The target was a DNA-binding protein, or possibly one domain of it, and the binder was a nanobody. The site was a mostly helical surface with adjoining loops, where acidic side chains bordered a hydrophobic patch.

Target sequence: MGIVTREKLLQALDNIYGKKGMSRPDVEDLSDFVLSFFGYDDYVLDNVLSPAERDVFYNLEEYGILETYREEISILHGKVWRVNQWRYRKDKIDELASASADRKNETNIYDEIFKEM

Starting nanobody: QVQLQESGGGLVQPGGSLRLSCAASGTTSSIFLMGWYRQAPGKERELVASIFGNVIKYYAESVEGRFTISRDNVKNTLYLQMNSLKPEDTAMYYCRDDANGSWGQGTQVTVSS

The predicted pose of the binder on its target:
């Protein structure tokens, strides 16, 4: 399973939020917003999010783009520190990105047909 | 630098309505996550509602069902429609660009008989 690319994330987000009426520029901003935290990594620590930013992440989790994950980190003297993380749901992102691409291709075909009329 | 200016506050009776506006000017390319906050006397400032684009919305439990956040991308203006107002909604209301932390000056809402 590869890295979540901007293009793949954008297509997945457009399939969810575009259908809810979010403009394409705003979907692009949402994609860039998420990537500003993840970069090339697969996780974001919950403590770097402001309350408003976390509310956006919760909305993304509701629609299956993100999930929470609890990691245990061993620290001095055998004690464990538990850290909450946000992670991509890569399976769902791949699924949504493929569905969005299929719609785009279908629309182009119909547009070409109508223009020749 | 984004600059934010709130308006629309005032005195209203319980059960009444107000519509707050927040006009954004200057560098507005970063205003994709915006929020309304309020601060009552003696209390900490609290998030009331937020919006990402025109779709992802959050409301504090105390205002859900009564307040509606919306955004006009052409005017770069954020709105808060406040219905069924209660005395506990009395506060200074602030607009914020949550992505970069810019605040407006605030507009007073007072709900009293």
């Amino acid at each position: 399973m590869g890295i979540v690319t901007r293009e793949k994330l954008l297509q997945a987000l457009d399939n969810i939020y575009g259908k809810k009426g979010m403009s394409r520029p705003d979907v692009e901003d949402l994609s860039d917003f998420v990537l500003s935290f993840f970069g090339y990594d697969d996780y974001v620590l919950d403590n770097v999010l402001s309350p408003a930013e976390r509310d956006v992440f919760y909305n993304l989790e509701e629609y299956g783009i993100l999930e929470t994950y609890r990691e245990e980190i061993s620290i001095l003297h055998g004690k464990v520190w538990r850290v909450n993380q946000w992670r991509y749901r890569k399976d769902k992102i791949d699924e949504l990105a493929s569905a969005s691409a299929d719609r785009k291709n279908e629309t182009n075909i119909y547009d070409e047909i109508f223009k020749e009329m | 630098q984004v600059q934010l200016q709130e308006s629309g506050g005032g005195l209203v009776q319980p059960g009444g309505s107000l519509r707050l506006s927040c006009a954004a000017s200057g560098t507005t390319s970063s205003i994709f996550l915006m929020g309304w906050y309020r601060q009552a006397p003696g209390k900490e400032r609290e998030l009331v509602a937020s919006i990402f684009g025109n779709v992802i919305k959050y409301y504090a439990e105390s205002v859900e069902g009564r307040f509606t956040i919306s955004r006009d991308n052409v005017k770069n203006t954020l709105y808060l429609q406040m219905n069924s107002l209660k005395p506990e909604d009395t506060a200074m209301y602030y607009c914020r660009d949550d992505a970069n932390g810019s605040w407006g000056q605030g507009t007073q809402v007072t709900v009293s008989s």

All structures and binding outcomes described here were computed, and none was measured. Residues are numbered sequentially along each chain, not by an antibody scheme.

At the start, the binder's Phe32 and Leu33 in CDR1 and Phe52 and Ile56 in CDR2 covered the patch around target Leu30, Phe33 and Val56. Framework Arg71 formed a salt bridge with target Asp26. Each candidate was built on the best design so far, called the reference, and compared with it.

The predicted effect of L33F, F52M and Y58R on binding was strongly unfavorable. Binder Leu33 and Phe52 had shared target Phe33 and Val56, while Tyr58 in CDR2 lay against target Asp55. The candidate could not be placed reliably on the target, so there were no new contacts to show which change did the damage.

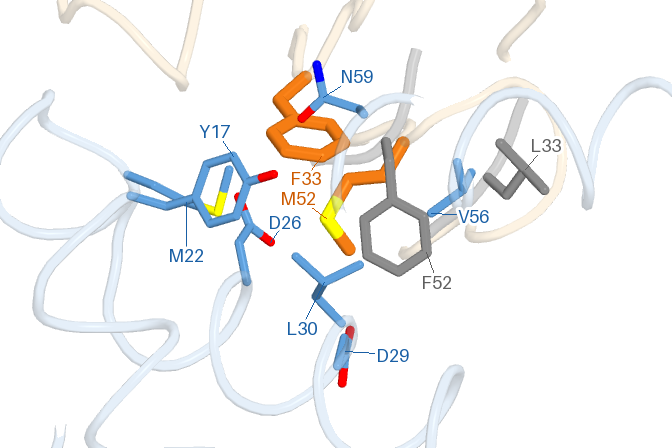
F52M and L33F near target Asp29, Leu30 and Val56, with old side chains in gray, new ones in orange and target residues in blue. The close-ups each come from a single predicted structure, whose polar contacts are dashed; only those that persist from model to model count as bonds in the text.

Together, L33N, N54K and D98I were expected to weaken binding severely. The changes put a polar amide at the hydrophobic patch, replaced the CDR2 asparagine that hydrogen-bonded to the backbone of target Gly21, and altered a CDR3 contact with target Ala52. Any of these could have mattered, and no dependable pose emerged.

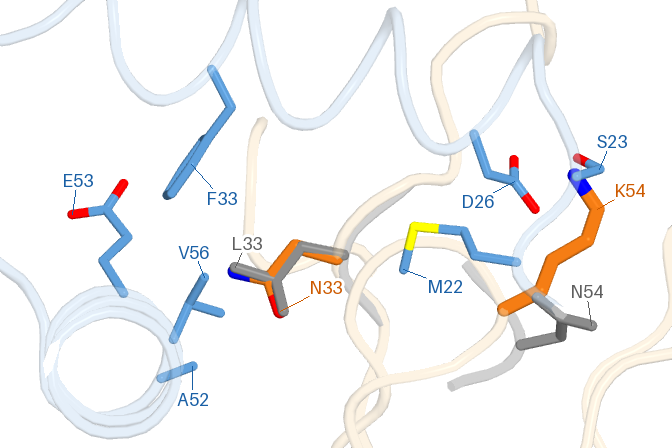
L33N and N54K laid onto the reference pose, beside target Met22, Asp26, Phe33 and Val56.

The F32I, L33M and V55L variant lost predicted affinity. Binder Met33 kept target Phe33 but gave up Ala52, Glu53 and Val56, and binder Ile32 traded target Phe33 for Asp26. Leu55 in CDR2 met target Lys20, Gly21 and Met22 just as valine had, which suggested that the cost lay in thinner CDR1 packing.

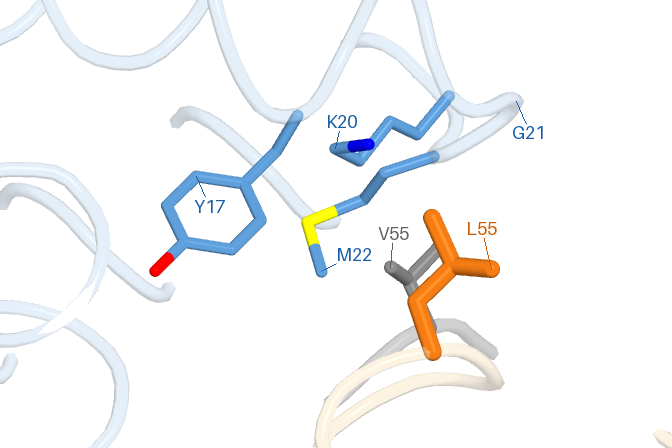
V55L with target Tyr17, Lys20, Gly21 and Met22.

For L33P with F52P, the computed effect was highly unfavorable, and the binding geometry was left uncertain. Both original side chains had rested on the hydrophobic patch. Proline has less reach, lacks a backbone NH and restricts the chain, so it may have disturbed the loops as well as the packing.

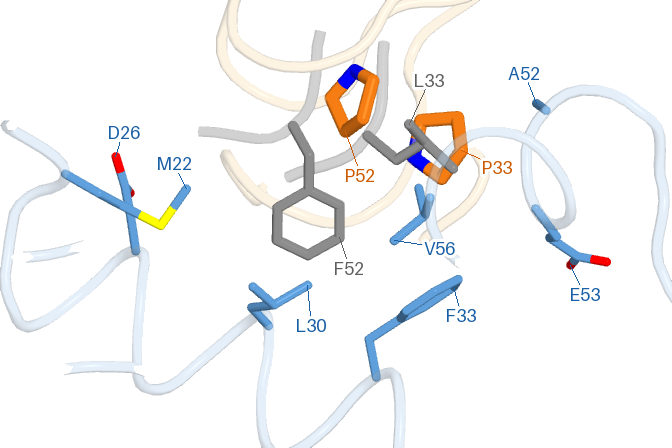
F52P and L33P with target Leu30, Phe33, Ala52 and Val56.

L33Y and F52Y were expected to reduce binding sharply. The contacts that both positions had made with target Phe33 and Val56 gave way to an unresolved complex. Two tyrosines may have crowded the patch or buried hydroxyls without partners.

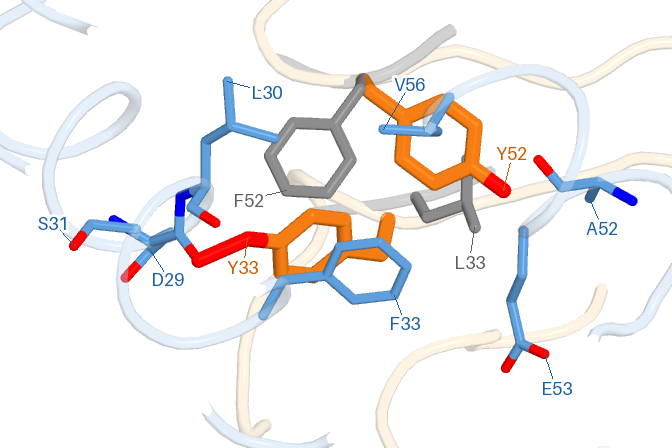
F52Y and L33Y among target Asp29, Leu30, Phe33, Glu53 and Val56.

The candidate carrying L33F, N54Q and Y58N lost much of its modelled affinity and had no trustworthy pose. It altered the packing on target Phe33, the hydrogen bond to target Gly21 and the contact with target Asp55 all at once, so no single change could be blamed.

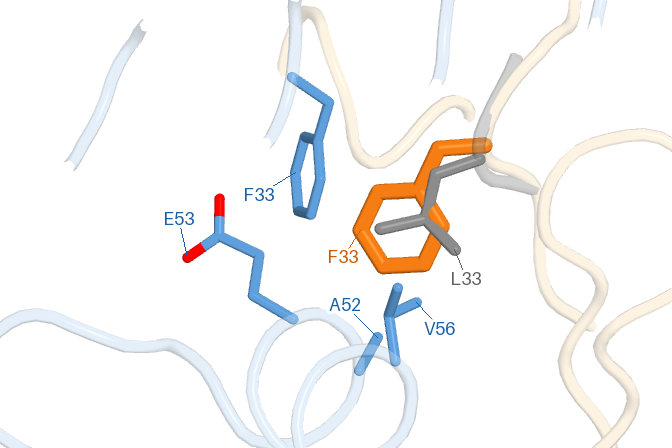
L33F laid onto the reference pose, with target Phe33, Ala52, Glu53 and Val56.

The prediction for F32Y with L33I was unfavorable. Binder Tyr32 still met target Asp29, and binder Ile33 retained target Ala52, Glu53 and Val56, but both lost target Phe33. Although the substitutions were conservative, withdrawing CDR1 from that aromatic ring was a plausible cause of the decline.

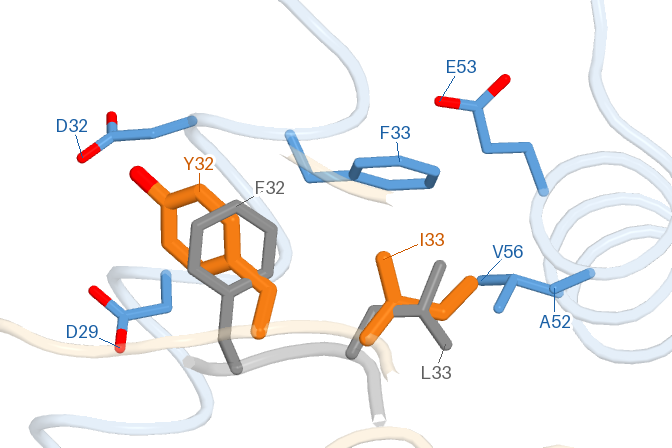
L33I and F32Y beside target Asp29, Phe33, Ala52 and Val56.

F32G, F52L and V55I were expected to weaken binding greatly. The two binder phenylalanines had both touched target Asp29 and Phe33, and the valine had lain along target Lys20 to Met22. Removing both rings may have stripped away too much nonpolar surface, though no reliable structure was available to confirm it.

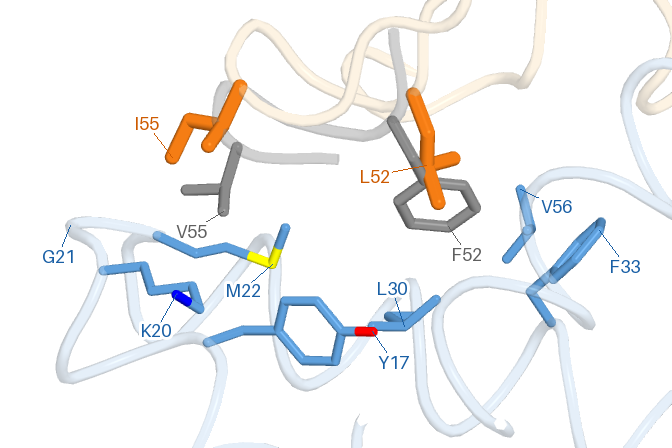
F52L and V55I with target Lys20, Met22, Leu30 and Phe33.

The L33I and G53D variant suffered a large loss of predicted affinity and could not be positioned with confidence. Binder Gly53 had only grazed target Asp26, so an aspartate there probably brought like charges together in a tight space. Isoleucine may also have lost leucine's contact with target Phe33, as it had before.

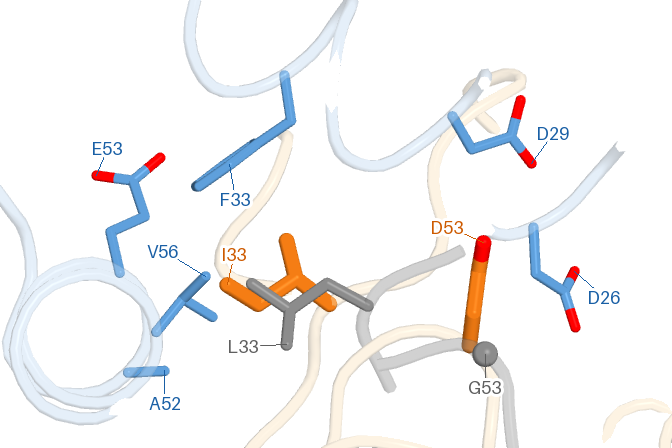
L33I and G53D near target Asp26, Asp29 and Phe33.

The computed effect of D98E and A99R, both in CDR3, was favorable. Binder Glu98 kept the contact with target Ala52 and added a hydrogen bond to target Ser50, plausibly through its extra methylene. Binder Arg99, like the alanine before it, had no stable partner, though its charge may have suited the acidic surface. Both changes were carried forward into the new reference.

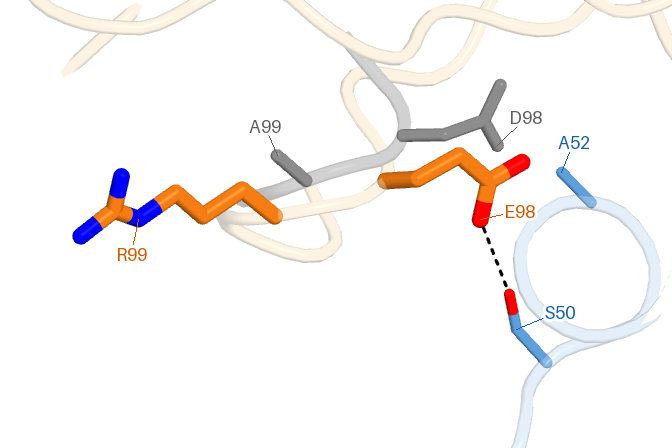
D98E and A99R with target Ser50 and Ala52.

F52K with N54R was expected to impair binding severely, and no convincing complex was obtained. Lysine put a charge where the binder's ring had covered target Leu30, Phe33 and Val56, while arginine replaced the hydrogen-bond partner of target Gly21. Positive charge apparently needed suitable placement, even on an acidic target.

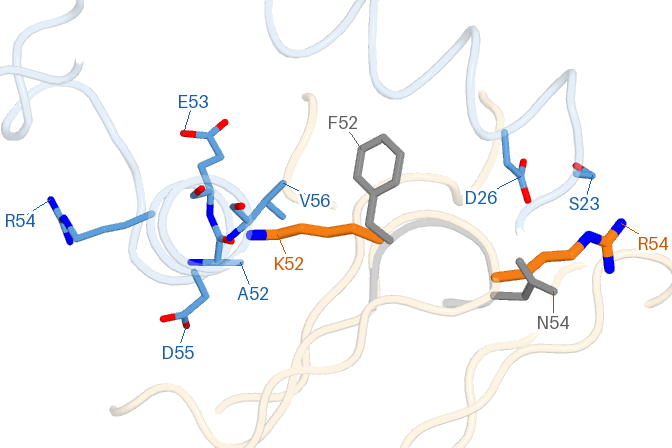
F52K and N54R laid onto the reference pose, with target Ser23, Asp26, Glu53 and Asp55.

The L33H, Y58W and R96S variant fell far below the reference in modelled affinity. Binder His33 held target Phe33 and Ala52 but lost Glu53 and Val56. Binder Trp58 stayed on target Asp55, and Ser96 in CDR3 dropped a marginal contact with target Ser50. Elsewhere, binder Phe52 lost target Asp29, while binder Phe32 gained target Leu30 and binder Arg71 regained its bridge to target Asp26. The polar histidine's poorer coverage was a likely contributor.

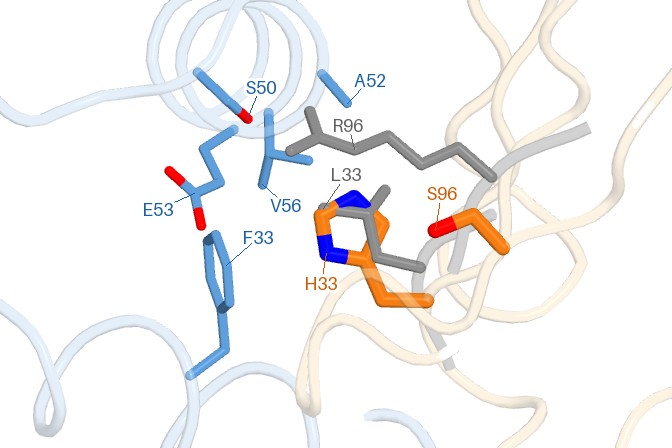
L33H and R96S with target Phe33, Ser50, Ala52, Glu53 and Val56.

For G53S with I56V, the predicted effect was strongly unfavorable. Binder Ser53 gained packing against target Met22 and Asp26 and a hydrogen bond to the latter. The shorter valine, however, kept only target Tyr17 and Asn59, losing Met22, Leu30 and Val56. The new polar contact seemingly could not repay the lost hydrophobic burial, or the serine itself displaced the loop.

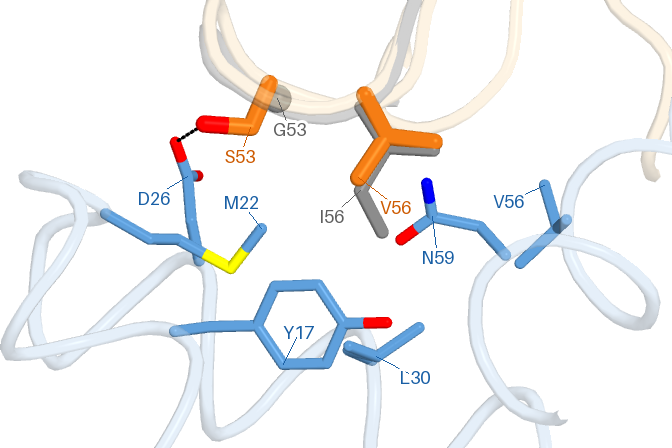
I56V and G53S among target Tyr17, Met22, Asp26, Leu30 and Asn59.

T28G, S30R and L33F, all in CDR1, were expected to improve binding. Binder Arg30 formed salt bridges with target Asp26 and Asp29, where serine had made no lasting contact. The binder's new Phe33 kept leucine's partners, target Phe33, Ala52, Glu53 and Val56, and binder position 28 stayed out of the interface. Binder Arg71 recovered its bridge to target Asp26, while binder Phe32 lost target Phe33. Charge pairing was the most evident gain, though it was not tested alone. This candidate became the reference.

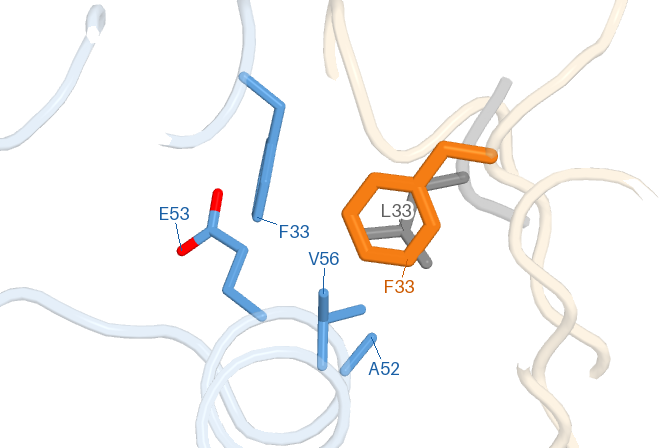
L33F with target Phe33, Ala52, Glu53 and Val56.

The F32Y and F33A variant of the binder lost a great deal of predicted affinity. Tyrosine preserved the contact with target Asp29, but alanine no longer reached target Phe33, Ala52, Glu53 or Val56. The contrast pointed to a need for hydrophobic bulk at binder position 33.

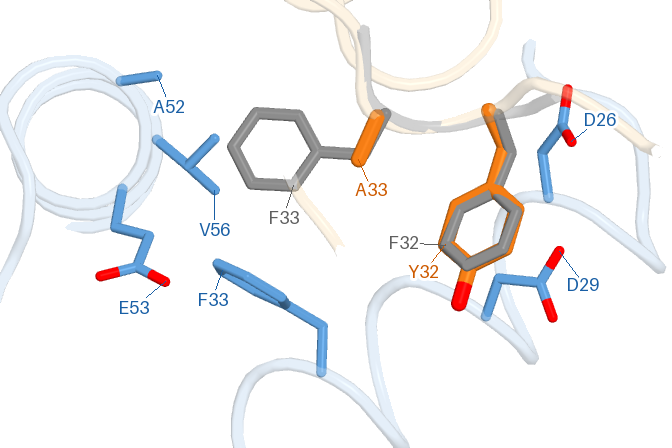
F33A and F32Y beside target Asp29, Phe33, Ala52, Glu53 and Val56.

The modelled effect of F52A with N54Q was roughly neutral, and the reference stood. Alanine gave up the ring's packing and only brushed target Met22 and Val56, while glutamine lost the hydrogen bond to target Gly21. Binder Phe32 picked up target Asp26 and Leu30, and binder Arg30 reached target Pro25, so CDR1 may have compensated in this background.

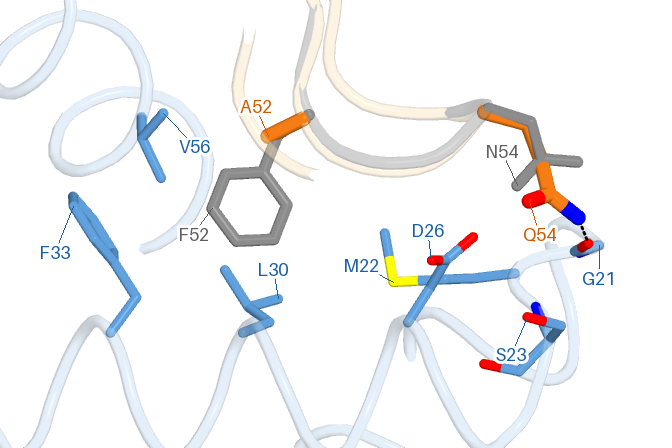
F52A and N54Q with target Gly21, Met22, Asp26, Leu30 and Val56.

F52L and Y58N were expected to strengthen binding. Binder Leu52 kept target Leu30 and Val56 while releasing Asp29 and Phe33, and binder Asn58 stayed against target Asp55. Around them, binder Phe32 gained target Asp26 and Leu30, and binder Arg99 formed a salt bridge with target Asp29, although binder Ile56 lost target Leu30. The smaller side chains may have let neighboring loops settle closer. Both changes had appeared in poorly ranked combinations earlier, a reminder that a group's result need not apply to each member. Both now entered the reference.

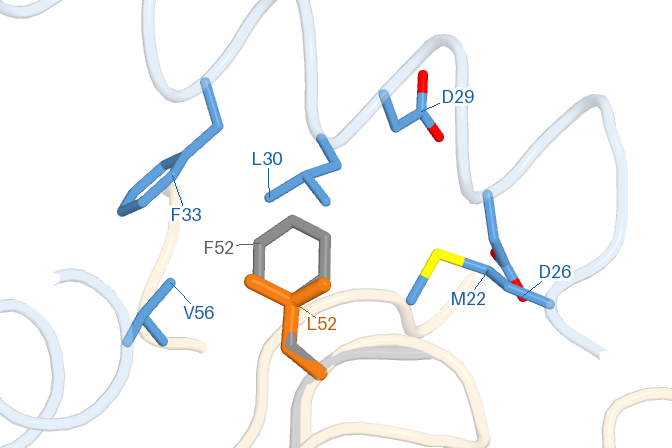
F52L among target Asp26, Asp29, Leu30, Phe33 and Val56.

The K57I and G101K variant kept about the same predicted affinity and was not adopted. Lys101 in CDR3 made a new salt bridge with target Glu53, and binder Val55 gained target Tyr17, while binder position 57 had no persistent contact before or after. The contacts did not explain the lack of benefit.

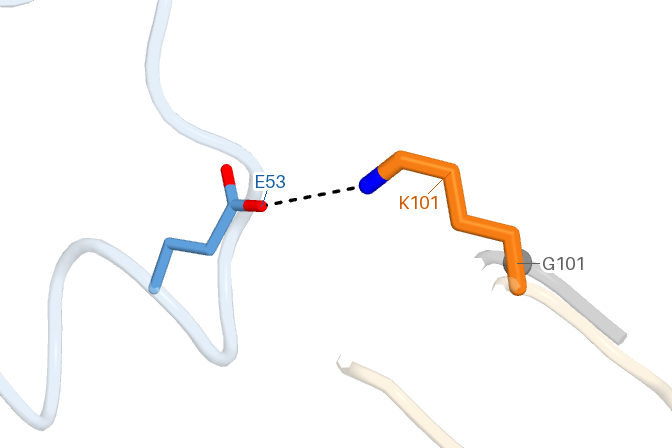
G101K with target Glu53.

The best design overall carried T28G, S30R, L33F, F52L, Y58N, D98E and A99R. It was predicted to bind far better than the starting nanobody, with a confidently modelled interface.

Final sequence: QVQLQESGGGLVQPGGSLRLSCAASGTGSRIFFMGWYRQAPGKERELVASILGNVIKNYAESVEGRFTISRDNVKNTLYLQMNSLKPEDTAMYYCRDERNGSWGQGTQVTVSS

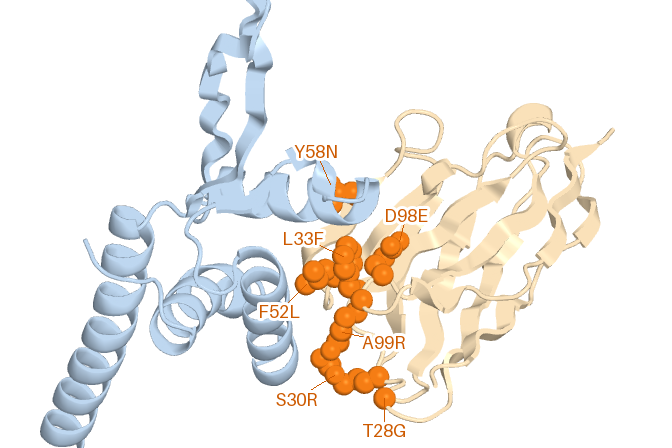
The whole final complex, with the target in pale blue, the binder in pale orange and side chains that differ from the start as orange spheres.

The predictions favored a binder that covered the hydrophobic patch with nonpolar side chains. In the best design, binder Phe32 lay across target Asp26, Asp29, Leu30 and Phe33, and binder Ile56 reached target Tyr17, Met22, Val56 and Asn59. Binder position 33 was best served by phenylalanine or leucine, which spanned target Phe33, Ala52, Glu53 and Val56. Binder position 52 needed no ring in the later background, where leucine suited it and alanine was tolerated.

Around that core, the predictions favored arginines facing the target's acids, with binder Arg30, Arg71 and Arg99 sharing target Asp26 and Asp29. At the edges, binder Asn54 and Val55 held the stretch from target Lys20 to Met22, binder Leu47 and Glu98 met target Ala52, and binder Asn58 touched target Asp55.

Disfavored combinations put small or polar residues at binder position 33, proline, tyrosine or lysine at 52, aspartate or serine at 53, or a shorter side chain at 56, or removed the phenylalanine at 32. An added hydrogen bond or salt bridge did not guarantee a predicted gain. Because every candidate combined changes, these preferences remained inferences about residues in context.